Designing a nanobody against a mussel fibrinogen C-terminal domain-containing protein

The target is a fibrinogen C-terminal domain-containing protein from Mytilus, and the sequence used here may be just one domain of it.

Target: MRLYFIGNDNLHKILSTQNYKLRIDLEDWNGETRYAEYDTFVVGNENTNYMLTIAGYSGDAGDCMINPPRGSMYQINGMEFTTLDSDNDKHGSINAAVSKHSGWWFKYSTDANLNGKFYTTEQTHNDAIYWQSLHSAEVSLKSVSMKIKPN

The site joins two strand segments, Arg2 to Ile6 and Met146 to Pro150, with a helical stretch bearing Leu11, Ile14 and Thr17. It offers backbone groups for hydrogen bonding alongside hydrophobic side chains.

Starting nanobody: QVQLVESGGGPVEAGGSLRLSCAASGRTSSIQAMAWFRQAPGKEREFLSVLNWSGTTLSIADSVKGRFTMSRDPAKITVYLQMNGLKPEDTAVYYCAAAYDLLLSPSGILIPVDDWGQGTQVTVSS

Predicted starting complex, target first:
Amino acid sequence: MRLYFIGNDNLHKILSTQNYKLRIDLEDWNGETRYAEYDTFVVGNENTNYMLTIAGYSGDAGDCMINPPRGSMYQINGMEFTTLDSDNDKHGSINAAVSKHSGWWFKYSTDANLNGKFYTTEQTHNDAIYWQSLHSAEVSLKSVSMKIKPN
Amino acid sequence: QVQLVESGGGPVEAGGSLRLSCAASGRTSSIQAMAWFRQAPGKEREFLSVLNWSGTTLSIADSVKGRFTMSRDPAKITVYLQMNGLKPEDTAVYYCAAAYDLLLSPSGILIPVDDWGQGTQVTVSS
């Protein structure tokens, strides 16, 4: 039996109860495992449009969230959650940035697309679940997990 | 593994109060959240409340909001469920649960239950 809380309002409430770190574990289709940790992981309330504050990178995956390989237009610290509440119709077409299954803290794009589309084989797609620094490209991962732990 | 032992159940008259306790032992440092559930005869197990290990209540079910309060004793690995204004429909076996991980998913935060207690019976007479 599982519990879950839906939406960024609940994420904000949980993260406000104490300091949490974010742990990300990644596996590619070659069986290589990598991880990233962020000592600060905070999501603001609705008044901030659930603004992300993330800091204190460590790990062996490369820092795709704060210091992404493709530069500052791909970093997500301080970004507001771009969402599902797309007031305009999506184009109906499959633009990965627009048609992704969930929202994310995009500036213009991201080097860490952990809410992207899961592919059952290794593929290069702009809507995939990817961590840019692993393959220097938007290459789908075999698995990803995101956990929060008290800091 | 964490062992969970509930206590404080029993018979109570409608309108009355009970306080349930759940003591955790074993590898309690693994616990990130604790929860209360209940199961009435012939029904599915129902979520009631969950708190994180800092002692903050993260959620409470609408069916018991305003009547039930979850809390934690910081000196012990023990959580409580204070139940006020009890009704015959609150009759159930009440279960304590522990979770080791808080996962992020596209649909929100997922808290998988890792360990269950044996349950304690609450019977509310009219």
């Amino acid at each position: 039996m599982r519990l879950y809380f839906i939406g960024n309002d609940n994420l904000h409430k949980i993260l406000s109860t104490q300091n949490y770190k974010l742990r990300i574990d990644l596996e590619d289709w070659n069986g290589e495992t990598r991880y990233a940790e962020y000592d600060t992981f905070v999501v603001g309330n609705e008044n901030t449009n659930y603004m992300l504050t993330i800091a204190g990178y460590s790990g062996d995956a490369g820092d795709c969230m704060i210091n992404p390989p493709r530069g500052s237009m791909y970093q997500i610290n301080g970004m507001e959650f771009t969402t599902l509440d797309s007031d305009n119709d999506k184009h109906g077409s499959i633009n990965a940035a627009v048609s992704k299954h969930s929202g994310w803290w995009f500036k213009y794009s991201t080097d860490a697309n952990l809410n992207g589309k899961f592919y059952t084989t290794e593929q290069t797609h702009n809507d995939a679940i990817y961590w840019q620094s692993l393959h220097s490209a938007e290459v789908s991962l075999k698995s990803v997990s995101m956990k929060i732990k008290p800091n | 593994q964490v062992q969970l032992v509930e206590s404080g159940g029993g018979p109570v008259e409608a309108g009355g109060s009970l306080r349930l306790s759940c003591a955790a032992s074993g590898r309690t440092s693994s616990i990130q959240a604790m929860a209360w559930f209940r199961q009435a005869p012939g029904k599915e197990r129902e979520f009631l409340s969950v708190l994180n290990w800092s002692g903050t209540t993260l959620s409470i079910a609408d069916s018991v909001k305003g009547r039930f309060t979850m809390s934690r004793d910081p000196a012990k690995i023990t959580v409580y469920l204070q139940m006020n204004g009890l009704k015959p429909e609150d009759t159930a076996v009440y279960y304590c649960a522990a979770a080791y991980d808080l996962l992020l998913s596209p649909s929100g935060i997922l808290i998988p239950v890792d360990d269950w207690g044996q349950g304690t019976q609450v019977t509310v007479s009219s």

Numbering runs sequentially along each chain and follows no antibody scheme. At the start, the binder's CDR3 pairs with the backbone of both target segments, and its Asp101 forms salt bridges with target Lys147 and Lys149. CDR2 meets target Phe5, Ile14 and Thr17, while the framework covers target Met1 and Leu3. All structures and changes in binding below are predictions, not measurements. Every edit is made in the binder, and each mutant is built on, and compared with, the best design so far.

1. Isoleucine in place of Leu102, in CDR3, is predicted to be helpful and is kept. Both residues pack against target Ile148 and hydrogen-bond to it backbone to backbone, but isoleucine also reaches target Tyr20. Binder Asn52 gains a hydrogen bond to target Gln18. Branching nearer the backbone may suit this hydrophobic spot.

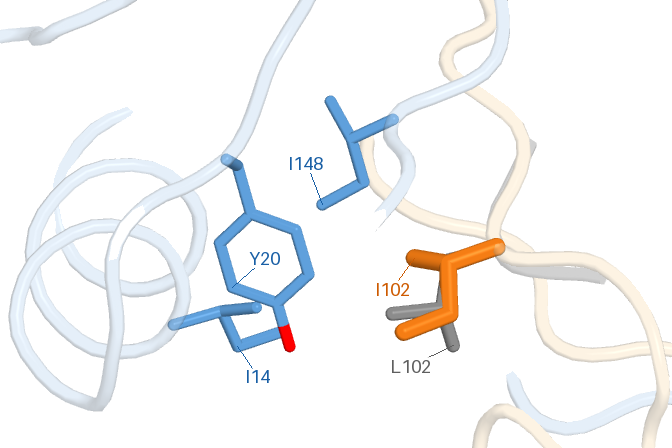
Isoleucine (orange) in place of Leu102 (gray), with target Ile14, Tyr20 and Ile148 in blue. Throughout, dashed lines are the polar contacts of just the one model drawn; a bond that most other predictions lack is treated as absent in the text.

2. With asparagine in place of Gln32, in CDR1, computed binding stays about the same. The shorter amide still rests against target Pro150 and adds a hydrogen bond to the backbone of target Ile148. That bond may merely replace one to water, and Gln32 stays.

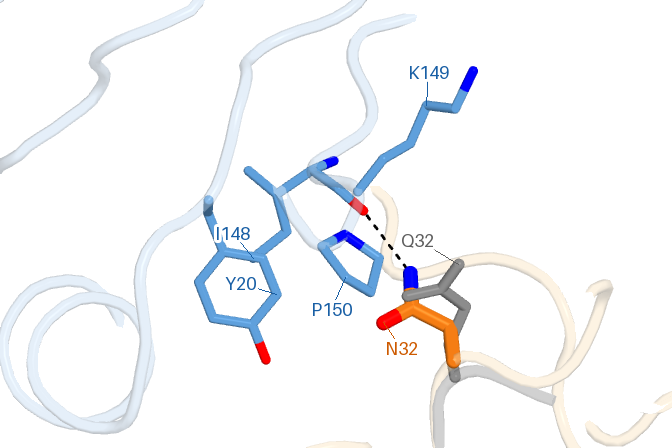
Asparagine in place of Gln32, with target Ile148, Lys149 and Pro150.

3. Valine in place of Leu110, in CDR3, gives a better predicted binder and is carried forward. Leucine at this stage touches only target Tyr4, whereas valine lies against target Arg2 as well. Valine favors an extended backbone, which may help its neighbors pair with the target strand.

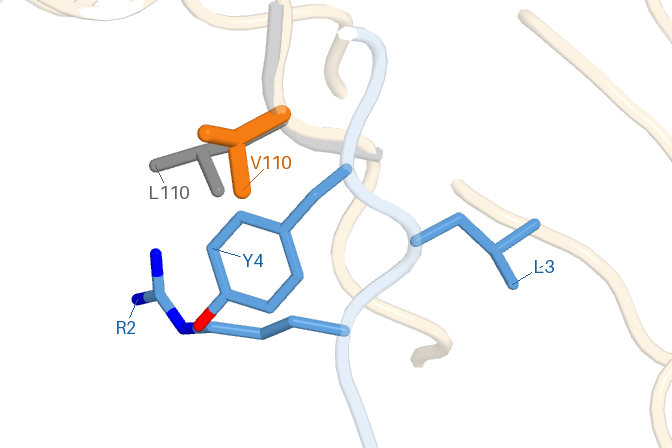
Valine in place of Leu110, with target Arg2, Leu3 and Tyr4.

4. Leucine in place of Ile102, reversing the first edit, sends computed binding sharply down. The backbone bond and packing with target Ile148 persist, and binder Ile111 even gains contact with target Leu3. The contacts do not explain the drop, and Ile102 stays.

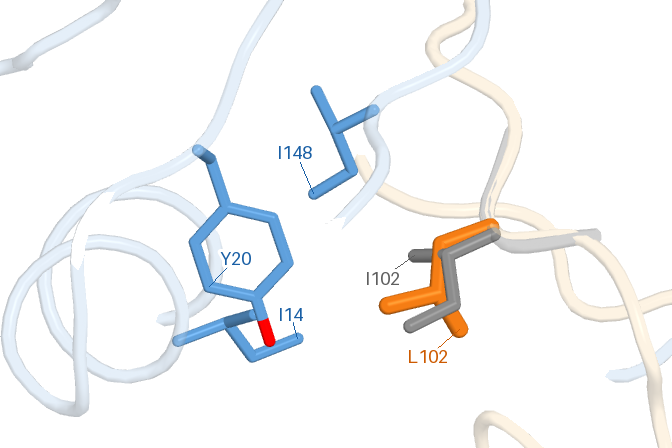
Leucine in place of Ile102, with target Ile14, Tyr20 and Ile148.

5. Glycine in place of Pro112, in CDR3, is predicted to be very harmful. Proline sits against target Arg2, while glycine only grazes target Met1, Arg2 and Leu3. Binder Val50 loses contact with target Leu3, and binder Ser54 loses its backbone bond to target Gln18. Proline's ring may hold a loop shape that flexible glycine cannot.

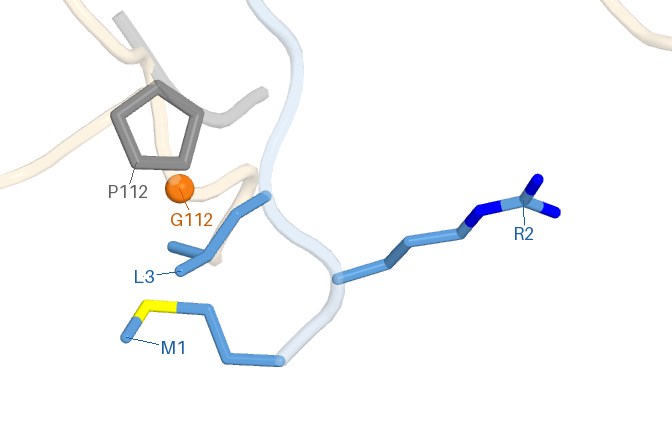
Glycine in place of Pro112, with target Met1, Arg2 and Leu3.

6. Lysine in place of Ser107, in CDR3, is predicted to be harmless but no improvement, so serine stays. Either residue bonds to target Gly7 through backbone atoms alone, which probably explains the indifference to a long, charged side chain.

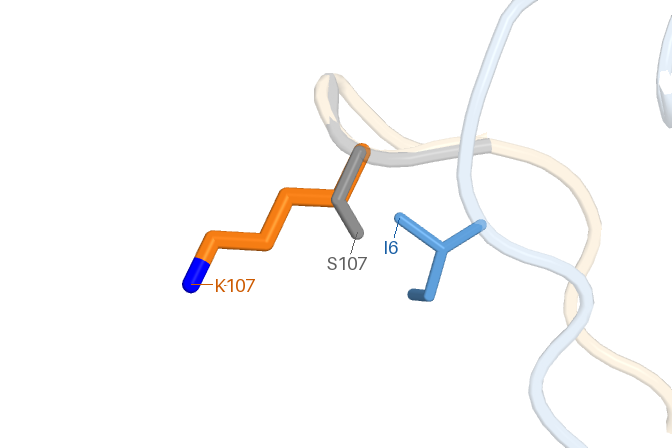
Lysine in place of Ser107, with target Ile6.

7. The mutant with tryptophan in place of Ile109, in CDR3, is a much poorer predicted binder. Isoleucine pairs with the backbone of target Phe5 and nestles among target Phe5, Leu11 and Ile14. Tryptophan pairs with target Ile6 instead and contacts target Ile6, Leu11, Phe41 and Ile148. The nanobody shifts, and despite some new contacts elsewhere, its Phe37 leaves target Met1 and Leu3. The ring seems too bulky for the original fit.

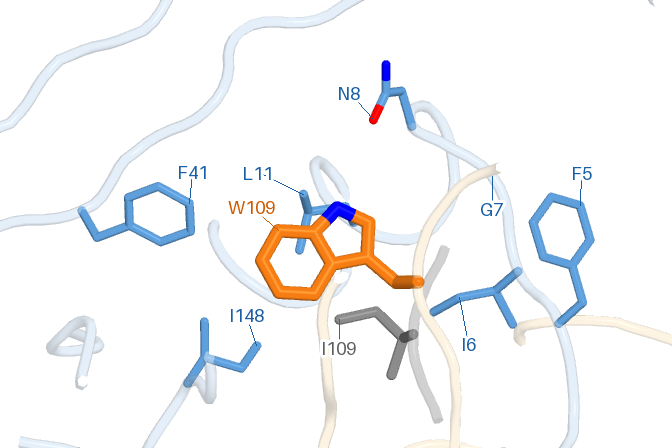
Tryptophan in place of Ile109, with target Phe5, Ile6, Leu11, Phe41 and Ile148.

8. With methionine in place of Ile109, computed binding goes down. The backbone bond and the packing against target Phe5 and Ile14 survive, but contact with target Leu11 is lost. A flexible, unbranched chain probably fills this hollow less well than isoleucine, which is retained.

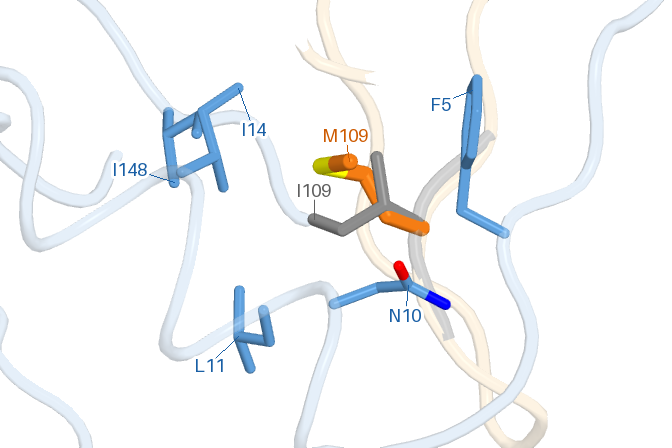
Methionine in place of Ile109, with target Phe5, Leu11 and Ile14.

9. Serine in place of Leu58, in CDR2, is predicted to be strongly harmful. Leucine covers target Ile14, whereas small, polar serine finds no lasting contact. Binder Asn52 also loses its hydrogen bonds to target Thr17, Gln18 and Tyr20, although binder Ser54 gains one to that tyrosine. Leucine's packing may position the loop's polar groups.

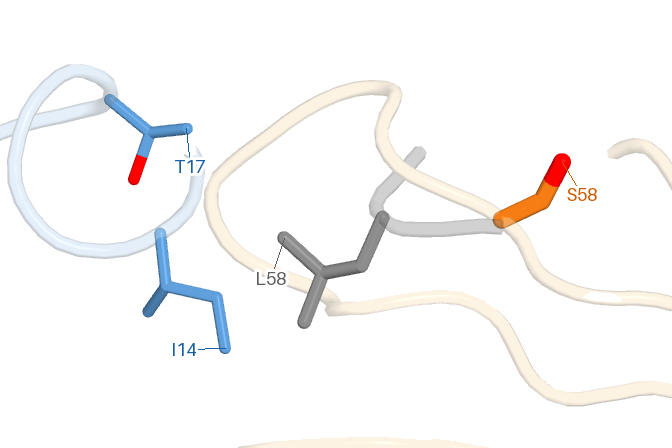
Serine in place of Leu58, with target Ile14 and Thr17.

10. Arginine in place of Ser59, in CDR2, makes computed binding go up, and this mutant becomes the best design so far. Arginine keeps the contact with target Phe5 and adds a hydrogen bond to the backbone of target Tyr4, plausibly thanks to its reach. Binder Leu58 replaces binder Val50 against target Phe5, and binder Trp53 now meets target Pro150.

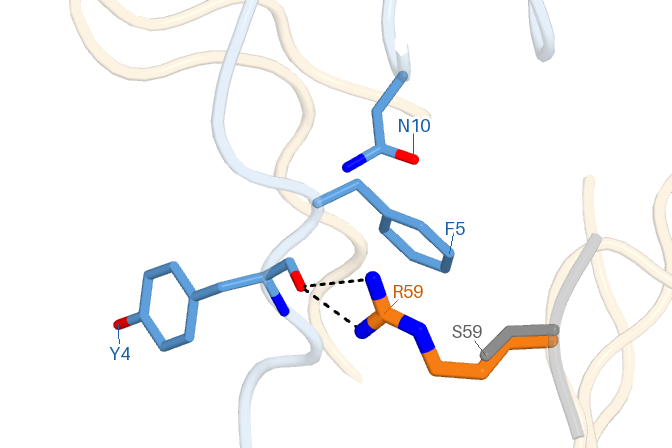
Arginine in place of Ser59, with target Tyr4, Phe5 and Asn10.

11. Histidine in place of Pro112 yields a far poorer predicted binder. Here both residues only brush target Met1 and Arg2. The losses lie elsewhere: binder Asn52 no longer bonds to target Gln18 and Tyr20, and binder Trp53 leaves target Pro150. As with glycine, this suggests that proline matters through loop shape.

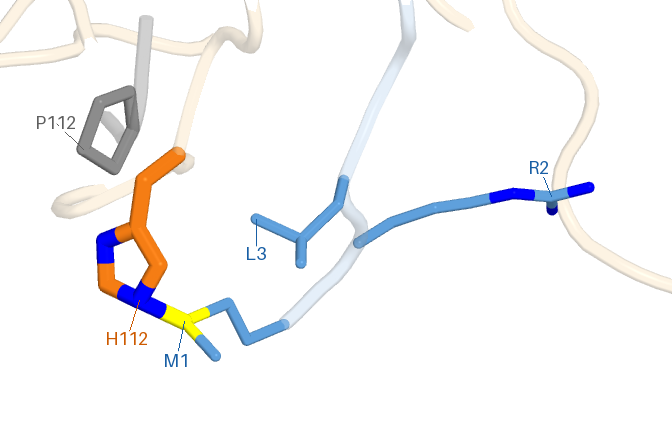
Histidine in place of Pro112, with target Met1, Arg2 and Leu3.

12. With valine in place of Ile102, computed binding goes down steeply. The contacts with target Ile148 remain, but binder Asn52 and Ser54 lose bonds to target Gln18, and binder Trp53 loses target Pro150. New contacts from binder Gln32 and Val50 do not compensate. Since valine branches as isoleucine does, length appears to matter too.

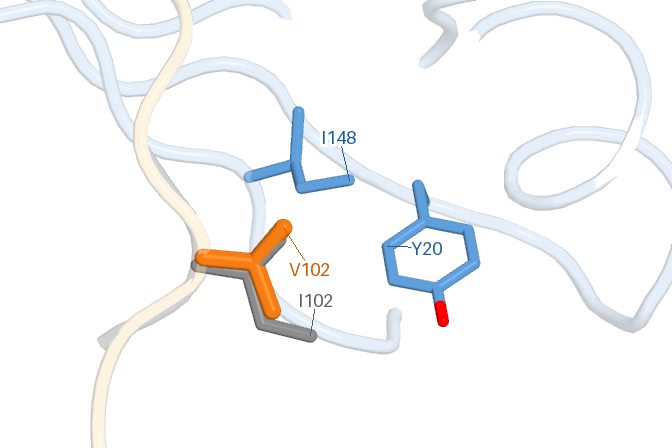
Valine in place of Ile102, with target Tyr20 and Ile148.

13. Arginine in place of Ser54, in CDR2, leaves computed binding essentially unchanged and is not adopted. Arginine preserves the packing and backbone bond with target Gln18 but gives up serine's side-chain bonds to target Thr17 and Gln18. The salt bridge from binder Asp101 to target Lys149 also disappears. These polar contacts may add little net benefit.

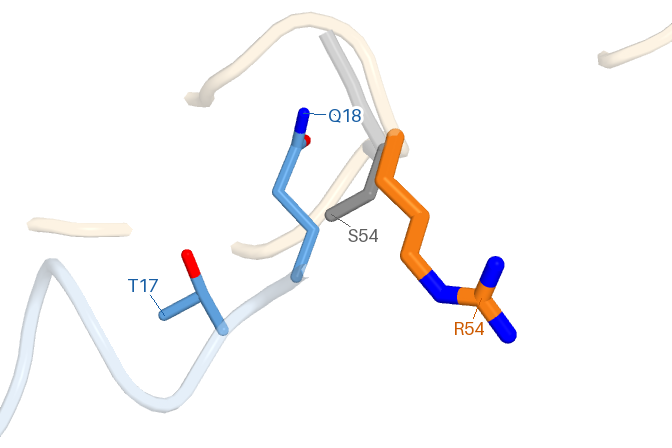
Arginine in place of Ser54, with target Thr17 and Gln18.

14. Threonine in place of Arg59 is predicted to be harmful, so arginine stays. Threonine still touches target Phe5 but lacks the bond to the backbone of target Tyr4, and the packing changes at binder Val50, Trp53 and Leu58 reverse. Like serine, it is probably too short to span the gap.

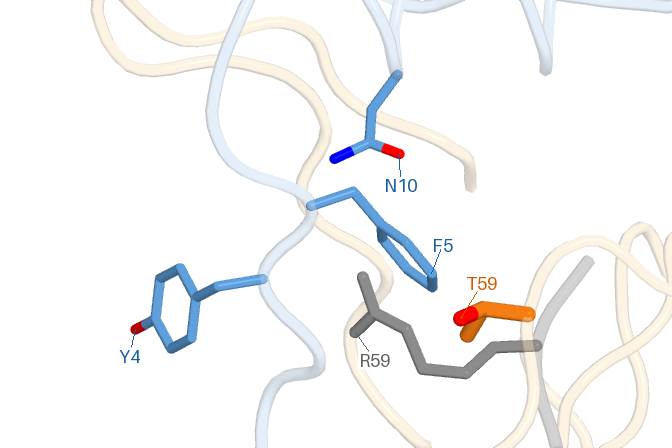
Threonine in place of Arg59, with target Tyr4, Phe5 and Asn10.

15. Asparagine in place of Ser107 is predicted to be neutral and is not kept. The backbone bond to target Gly7 holds, again suggesting that the side chain matters little. Binder Trp53 loses contact with target Pro150 at no evident cost.

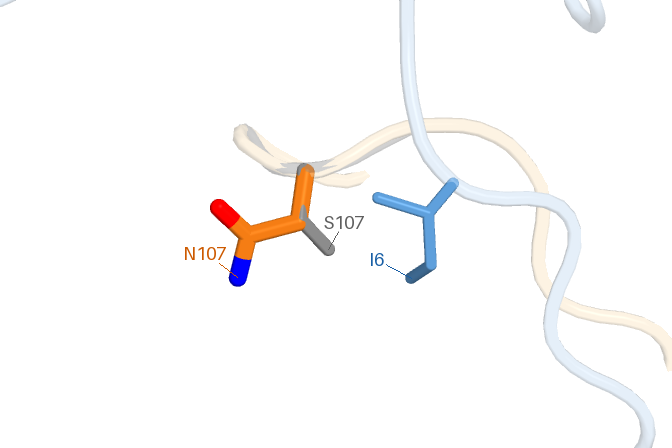
Asparagine in place of Ser107, with target Ile6.

16. Lysine in place of Ser107, now alongside binder Arg59, again leaves computed binding about level. Its only contact is the backbone bond to target Gly7 that serine already makes. The added charge finds no apparent partner, and serine remains.

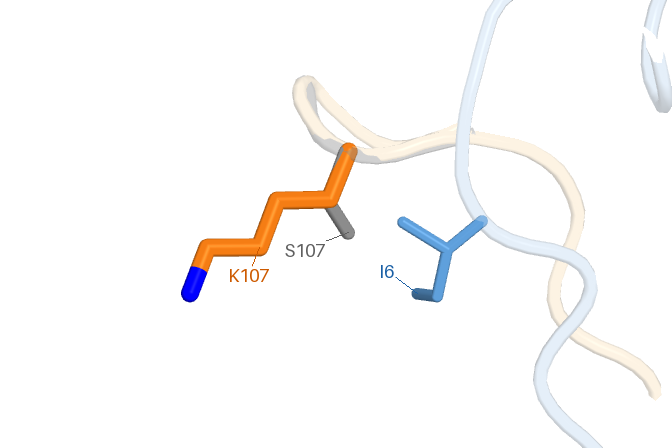
Lysine in place of Ser107, shown with target Ile6.

17. Glutamine in place of Ile102 is predicted to be severely harmful. Isoleucine pairs with and packs against target Ile148, but this mutant cannot be placed reliably on the target, so its contacts are unknown. A polar amide is plausibly a poor match for this hydrophobic spot.

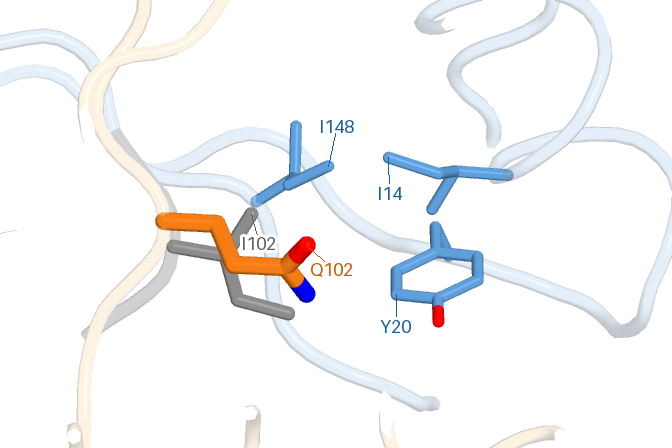
Glutamine in place of Ile102, with target Ile14, Tyr20 and Ile148.

18. Tryptophan in place of Ile111, in CDR3, makes a much poorer predicted binder. Isoleucine pairs with the backbone of target Leu3 and lies against target Phe5; tryptophan does neither and touches target Ile14 instead. Binder Val50 loses target Leu3, and binder Asn52 loses its bonds to target Thr17 and Gln18. The large ring probably disrupts the strand pairing.

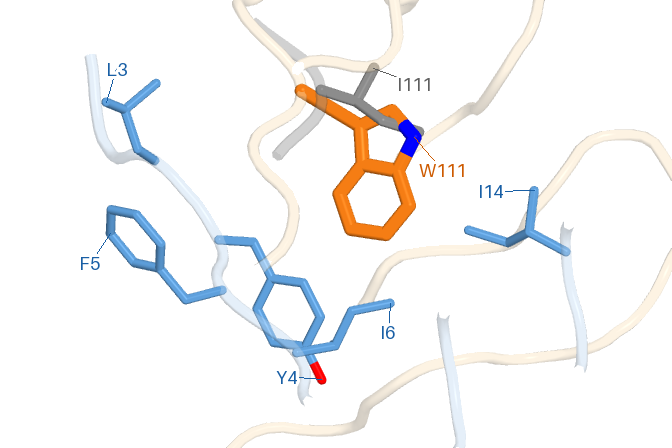
Tryptophan in place of Ile111, with target Leu3, Phe5 and Ile14.

The best design overall carries isoleucine in place of Leu102, valine in place of Leu110 and arginine in place of Ser59. It is a far better predicted binder than the starting nanobody, and its interface is modelled with confidence.

Final nanobody: QVQLVESGGGPVEAGGSLRLSCAASGRTSSIQAMAWFRQAPGKEREFLSVLNWSGTTLRIADSVKGRFTMSRDPAKITVYLQMNGLKPEDTAVYYCAAAYDILLSPSGIVIPVDDWGQGTQVTVSS

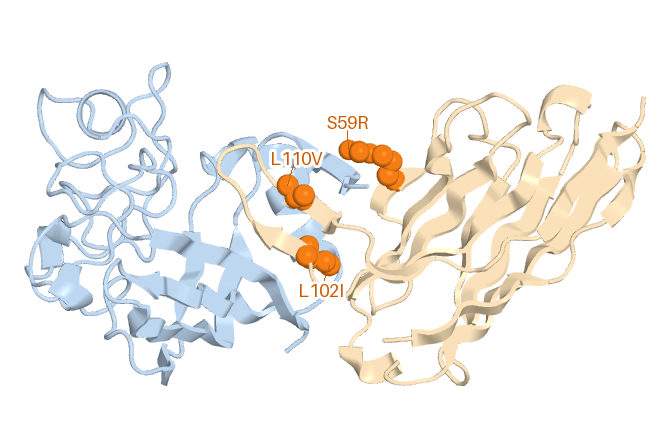
The final complex, with the target pale blue, the binder pale orange and side chains that differ from the start as orange spheres.

The predictions favor a binder whose CDR3 pairs with the backbone of both target segments. Binder Ile102 and Leu104 bond to target Ile148 and Met146, while binder Ser107, Ile109, Ile111 and Val113 bond to target Gly7, Phe5, Leu3 and Met1. Along this loop they favor compact hydrophobic side chains that branch near the backbone, with isoleucine at 102, 109 and 111 and valine at 110, followed by proline at 112. In CDR2, they favor leucine at 58 against target Phe5 and Ile14, and a long hydrogen-bond donor, arginine, at 59. Binder positions 32, 54 and 107 tolerate the polar replacements tried, without gain.

The predictions argue against tryptophan at binder position 109 or 111, methionine at 109, serine at 58, a short side chain at 59, and glycine or histidine at 112. At 102 they disfavor polar glutamine and even the close relatives leucine and valine, so this target appears to ask for a particular side-chain shape as well as hydrophobicity.